Scientist: The starting design is an 82-residue minibinder against a resolvase/invertase-type recombinase catalytic domain-containing protein from Roseobacteraceae.

Target: MSENRYGVISGMRNAEDRQVAIARLASEGIPTDRIFTTNPEEPNAPPVWLYSMSANSELIAPSLSALNLSTQGIAATVEAARELGIQIRCLDEAFDSRNDWQSQIDTLLTALNRLDRKGFSDRTKIALQEAKARGQRLGRKPSMTDLRKAVAIQMIEAGYKGTRIWKTLAVLEGPPISQSAYYLWQKTWLAERK

Starting binder: EKLSVRIFKLSKNRLVVLIDRESGPEVLTQRVRLKDGREVFVVVREGRPRPIPPNLDPKLIEEILKKLDPEIAEFLRRAVAQ

Here is the predicted structure of the unmutated complex.
């Protein structure tokens, strides 16, 4: 029954990212009124609405980073969902809690480590940087923002082609990004992860 | 009807008291505040009832019961008695 399937974008702050995510969830059959959109008040804890979902409900996210505002909060949300009998599916990572948990926990831990290294959980620093930018007139921003990098890394690991990744990044908040600028970043990033 | 209760600590100041009922799609929720200032979210949902953990604090349960609407309180009372 469709009322047991829900979407989540609670970990996403950018309005354009959220619009892209809503469209992705709609293509998965999740209407907008079945998408949890509120940013968590306590980003290190599972969201309270999770506990109101019936057992065997499915929660679909565009990525693991959409589950909560911190890596600790993402992990706590996945753990709580498992304890509650709620299934989680994350499209970018091809994470699916219905599958063998030992293989899925490796996917989860790899993704969380990547997000942690990229500063996903440091919203205080991000808020301070945004406040400074407002006070200084917008200085030149690199087209590969921290958000764009995090999304691109998830999509590369999920096997998406660079054209698809670039188009996804182009709708995210930031200066216009050319296809060549994206591919230069991708080439550099792949060379450095060795 | 089989019921179970579990308590989840969301944070230092926020708890969830989860009551699983075997059937019944309707979710009932109520937020209550304890004397010490902590918030408790009491939730009745459809789920597989679990064995009651032996470490339920009866003083906490009694304080919550006094503050709940009668319908939700009855679910909690029945869940604890199992």
């Amino acid at each position: 029954m469709s009322e047991n399937r829900y979407g989540v974008i609670s970990g996403m702050r950018n309005a354009e990212d959220r619009q892209v995510a809503i469209a992705r969830l709609a293509s998965e059959g999740i209407p907008t009124d079945r998408i949890f959109t509120t940013n968590p008040e306590e980003p290190n804890a599972p969201p309270v609405w999770l506990y109101s979902m019936s057992a065997n409900s499915e929660l679909i996210a565009p990525s693991l980073s959409a589950l909560n505002l911190s890596t600790q909060g993402i992990a706590a949300t996945v753990e709580a969902a498992r304890e509650l009998g709620i299934q989680i599916r994350c499209l970018d990572e091809a994470f699916d809690s219905r599958n063998d948990w030992q293989s899925q926990i490796d996917t989860l831990l790899t993704a969380l480590n990547r997000l942690d290294r990229k500063g996903f959980s440091d919203r205080t620093k991000i808020a301070l940087q945004e406040a400074k930018a407002r006070g200084q007139r917008l200085g030149r921003k690199p087209s590969m923002t921290d958000l764009r990098k995090a999304v691109a890394i998830q999509m590369i690991e999920a096997g998406y082609k660079g054209t698809r990744i670039w188009k996804t990044l182009a709708v995210l908040e930031g200066p216009p990004i050319s296809q060549s600028a994206y591919y230069l970043w991708q080439k550099t990033w792949l060379a450095e992860r060795k | 009807e089989k019921l179970s209760v579990r308590i989840f600590k969301l944070s230092k100041n926020r708890l969830v008291v989860l009551i699983d009922r075997e059937s019944g799609p309707e979710v009932l929720t109520q937020r209550v505040r304890l004397k010490d200032g902590r918030e408790v979210f009491v939730v009745v949902r459809e789920g597989r009832p679990r064995p009651i953990p032996p470490n339920l604090d009866p003083k906490l349960i009694e304080e919550i019961l006094k503050k709940l609407d009668p319908e939700i309180a009855e679910f909690l009372r029945r869940a604890v008695a199992q």

How does it sit?

Colleague: The structures and every change in binding are predictions, not measurements. The binder lays its strands against the target. Its F8, L10, V16 and F41 cover a hydrophobic patch formed by target V48, Y51 and L84. Binder S11 and R14 engage target E42, while binder R6, R45 and E46 hydrogen-bond to the target's backbone.

Scientist: Binder R14, on strand 2, rests against target E42 in a salt bridge. What does R14Y do to the strength of the complex?

Colleague: It is predicted to strengthen it greatly. Tyrosine gives up the salt bridge but lies against target E41, E42 and V48, and binder S11 settles against E42. The ring's broader packing probably outweighs the lost charge pair. R14Y is carried forward.

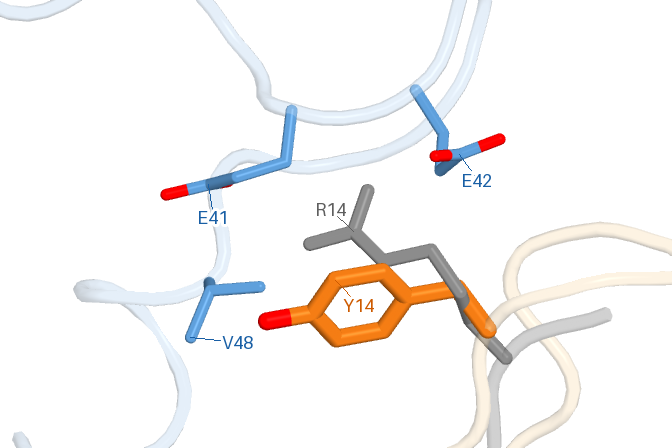
R14Y beside target E41, E42 and V48, with the old side chain gray, the new one orange and target residues blue. Dashes in these pictures mark polar contacts in a single prediction; the text follows the consensus of the predictions, so the two can differ.

Scientist: Binder L10, on strand 1, now touches target Y51. Does L10I make this a better binder?

Colleague: No, a far worse one in the prediction, with no reliable bound arrangement. Isoleucine is similarly hydrophobic, so its branching near the backbone may be what fits poorly.

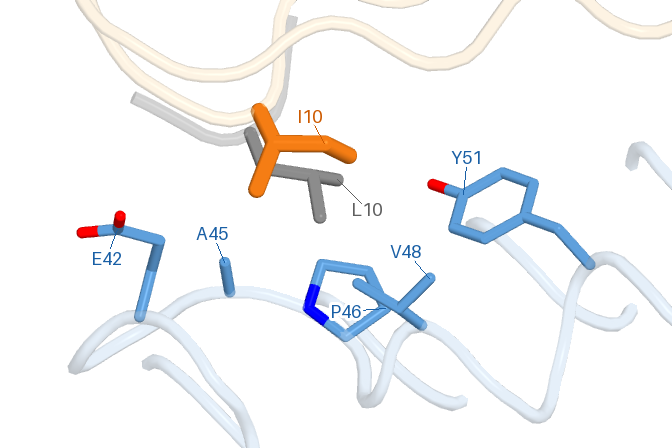
L10I with target E42, A45, P46, V48 and Y51.

Scientist: Binder R45, on strand 4, hydrogen-bonds to the backbone of target M53 and L84 and leans on A55 and L84. Is R45N likely to strengthen binding?

Colleague: No, it probably weakens it severely. No convincing complex emerges. Asparagine can donate hydrogen bonds, but is presumably too short to reach those backbone groups.

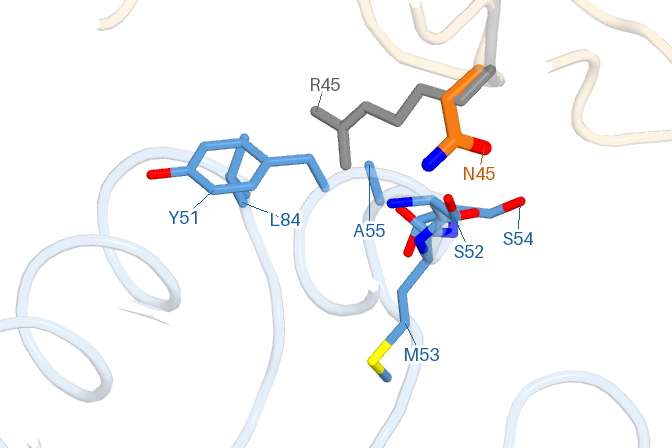
R45N laid onto the earlier pose, near target M53, A55 and L84.

Scientist: Binder L18, on strand 2, only grazes target Y51 and L84. How would L18V change engagement?

Colleague: It strengthens the modelled engagement. Valine nestles against both residues, and binder L10 gains target A45, although binder R45 loses A55. A smaller side chain well suited to strands may let the sheet seat better. L18V joins R14Y in the best design so far.

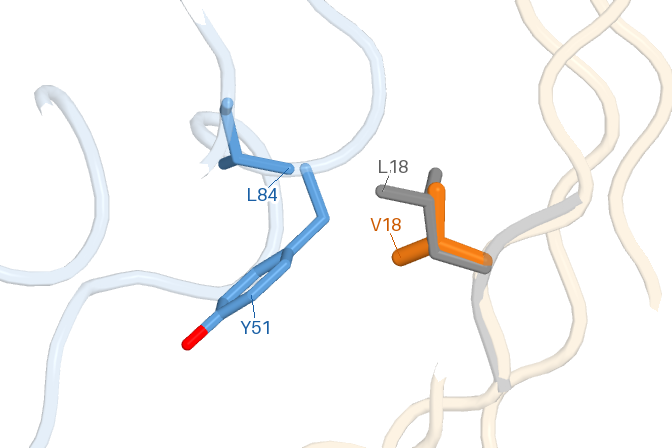
L18V with target Y51 and L84, the old binder laid onto the new pose.

Scientist: Binder S11, on strand 1, touches target E42 and hydrogen-bonds to it. Say what S11V does to the interaction.

Colleague: It is expected to loosen it. Valine still touches E42 but loses the hydrogen bond, and binder Y14 loses its E42 contact. Binder L10 picks up target P46, apparently too little to make up for the missing hydroxyl.

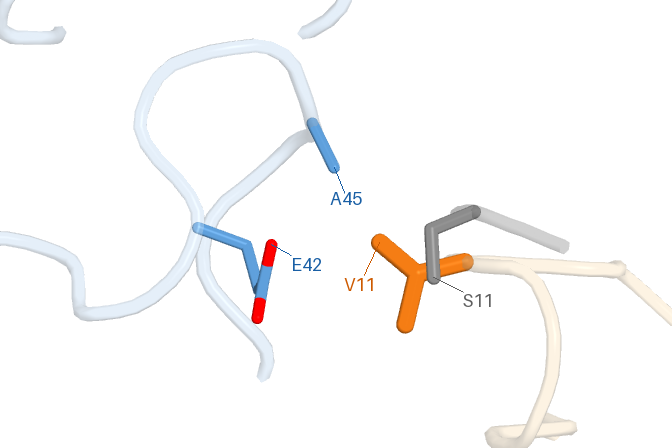
S11V beside target E42 and A45.

Scientist: Binder V16, on strand 2, sits against target Y51. Does V16D improve complementarity at the interface?

Colleague: No, predicted binding worsens sharply, and the binder's placement becomes uncertain. Burying a carboxylate against this hydrophobic patch would likely strip away its water with little in return.

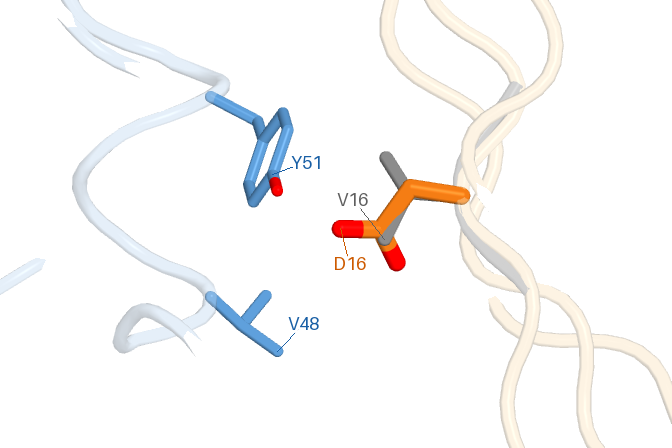
V16D laid onto the earlier pose, with target V48 and Y51.

Scientist: Binder R45 still bonds to the backbone of target M53 and L84 and rests on L84. What does R45F do to the strength of the complex?

Colleague: It weakens the computed complex greatly, leaving no dependable pose. Phenylalanine offers bulk but no side-chain hydrogen bond donors, which suggests that packing alone cannot replace arginine.

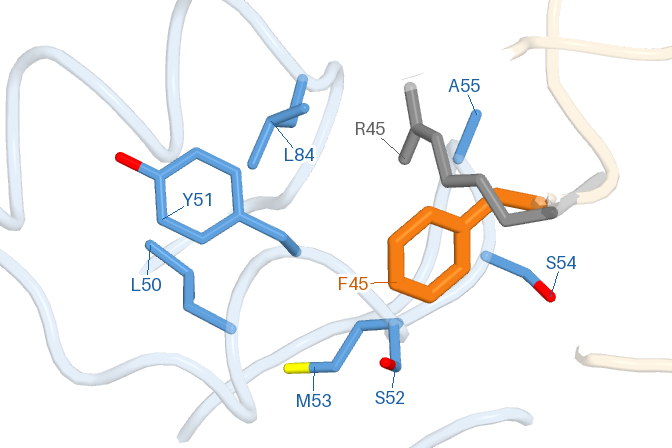
R45F laid onto the earlier pose, near target Y51, M53 and L84.

Scientist: Binder S11 retains its contact and hydrogen bond with target E42. Does S11Y make a better binder?

Colleague: No, it is predicted to make a worse one. Tyrosine touches E42 without bonding to it. Binder L10 gains target P46 and V48, but binder F8 loses E83 and binder Y14 loses E42. Together with valine, this suggests the site wants a hydroxyl held close to the backbone.

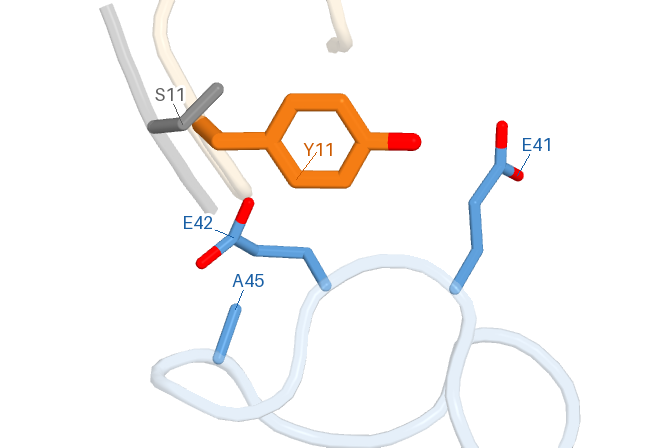
S11Y beside target E41, E42 and A45.

Scientist: Binder P25 lies in a loop, with no lasting target contact. Is P25E likely to strengthen binding?

Colleague: No, it is expected to weaken it greatly. Glutamate finds no steady partner either, but the pose shifts and binder S11 loses its hydrogen bond to target E42. Proline's rigidity may support the interface indirectly by shaping the loop.

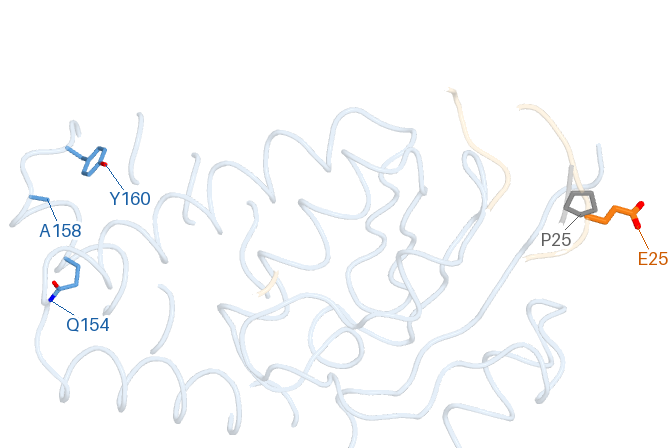
P25E with target Q154, A158 and Y160.

Scientist: Binder T29, on strand 3, just brushes target S52. How would T29V change engagement?

Colleague: It weakens predicted engagement by a wide margin. Valine meets target T168 and L172, and binder R50 gains a salt bridge to target E83, while binder V43 comes off target Y51. That loss may matter, but the contacts don't readily explain so large a drop.

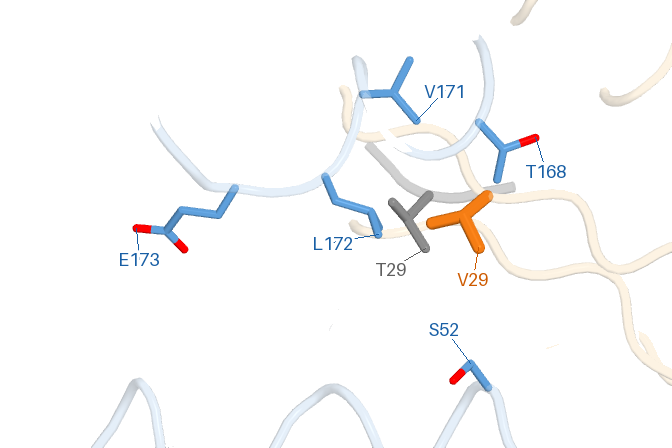
T29V with target S52, T168 and L172.

Scientist: Binder E26, in a loop, has no consistent contact with the target. Say what E26G does to the interaction.

Colleague: It tightens the modelled interaction. Glycine makes no steady contact either, so the contacts offer no explanation, though the loop might turn more easily. The best design so far now carries R14Y, L18V and E26G.

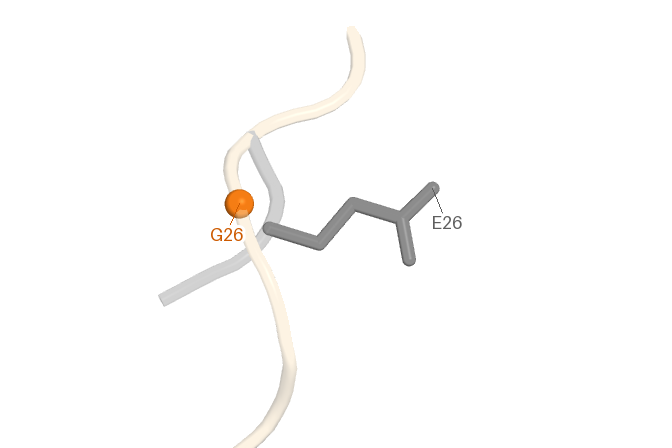
E26G, with the old binder laid onto the new pose.

Scientist: In that design, binder loop residue R50 forms a salt bridge with target E83 and hydrogen-bonds to its backbone. Does R50Y improve complementarity?

Colleague: No, computed binding is about unchanged, and the substitution is not kept. Tyrosine loses both links and makes no lasting replacement. Perhaps competition from water leaves those polar contacts worth little.

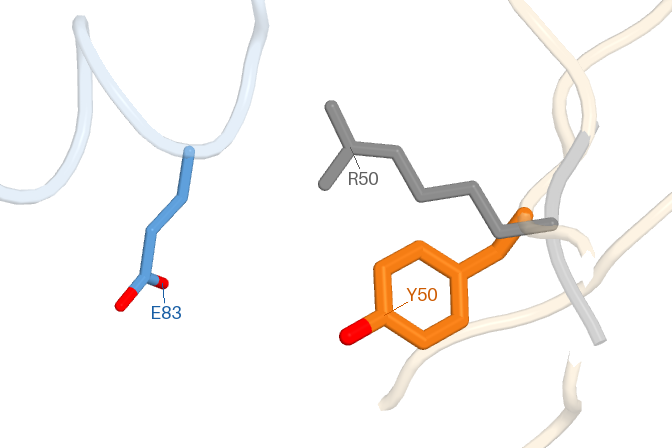
R50Y with target E83.

Scientist: Binder I61, in helix 1, makes no regular target contact. What does I61V do to the strength of the complex?

Colleague: Nothing notable is predicted at this step, so I61 stays. Valine also lacks a steady target contact, and the fold probably tolerates the slightly smaller side chain.

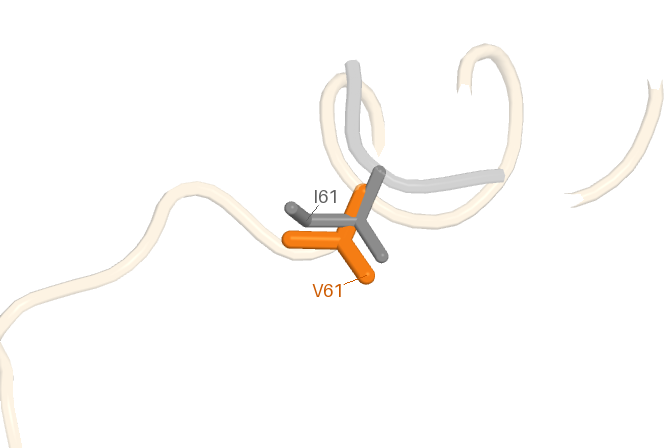
Close-up of I61V in the binder.

Scientist: Binder R45 continues to hold the backbone of target M53 and L84, lying against L84. Does R45H make this a better binder?

Colleague: No, a much worse one by prediction, with no trustworthy placement. Like asparagine and phenylalanine, histidine lacks arginine's combination of reach, hydrogen bond donors and dependable positive charge, which may explain all three results.

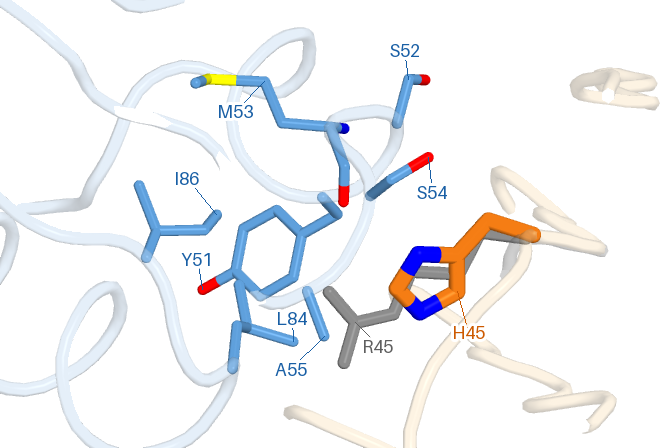
R45H laid onto the earlier pose, near target M53, A55 and L84.

Scientist: Binder V16 still rests on target Y51. Is V16I likely to strengthen binding?

Colleague: No, it is probably neutral, and valine stays. Isoleucine touches target V48 as well as Y51. Binder L10 gains target P46 and binder F41 gains L172, but binder V43 loses Y51. Set beside aspartate, this suggests that staying hydrophobic matters more here than a little extra size.

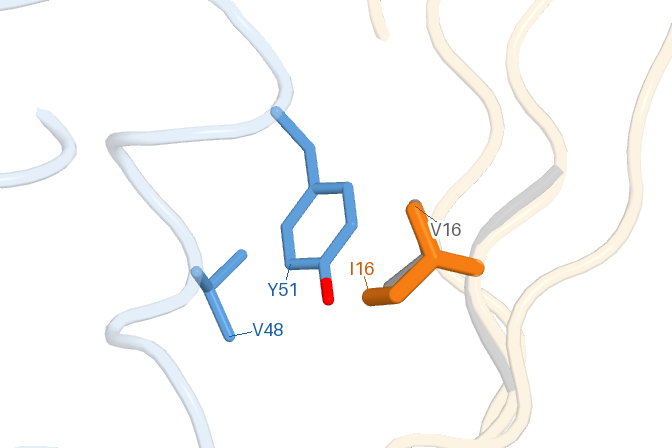
V16I with target V48 and Y51, the old binder laid onto the new pose.

Scientist: Which design is best overall?

Colleague: The one combining R14Y, L18V and E26G. It is predicted to bind far better than the start, with a confidently modelled interface.

Its sequence: EKLSVRIFKLSKNYLVVVIDRESGPGVLTQRVRLKDGREVFVVVREGRPRPIPPNLDPKLIEEILKKLDPEIAEFLRRAVAQ

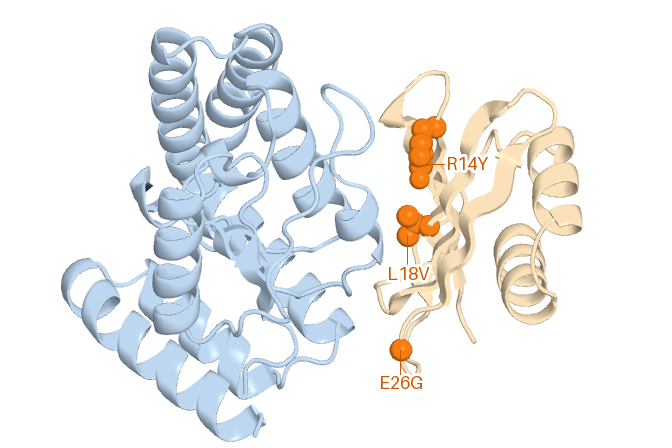
The final complex, with the target pale blue, the binder pale orange and side chains that differ from the start as orange spheres.

Scientist: So what does this target want from a binder?

Colleague: The predictions favor a closely fitted hydrophobic sheet over target V48, Y51 and L84. On the binder, that means aromatics at F8, Y14 and F41, leucine at 10, valine or isoleucine at 16, and compact valines at 18 and 43. Polar anchors flank this patch: a small hydroxyl at binder S11 for target E42, and a long arginine at 45 for the backbone of target M53 and L84. Binder R6 also pairs with target E83, and binder E46 bonds backbone to backbone with target A55, whereas binder R50 appears dispensable. In the binder's loop, the predictions favor proline at 25 and glycine at 26.

They argue against replacing R45, putting aspartate at 16 or enlarging S11, and against even the mild-looking L10I and T29V. Extra contacts alone do not ensure better predicted binding.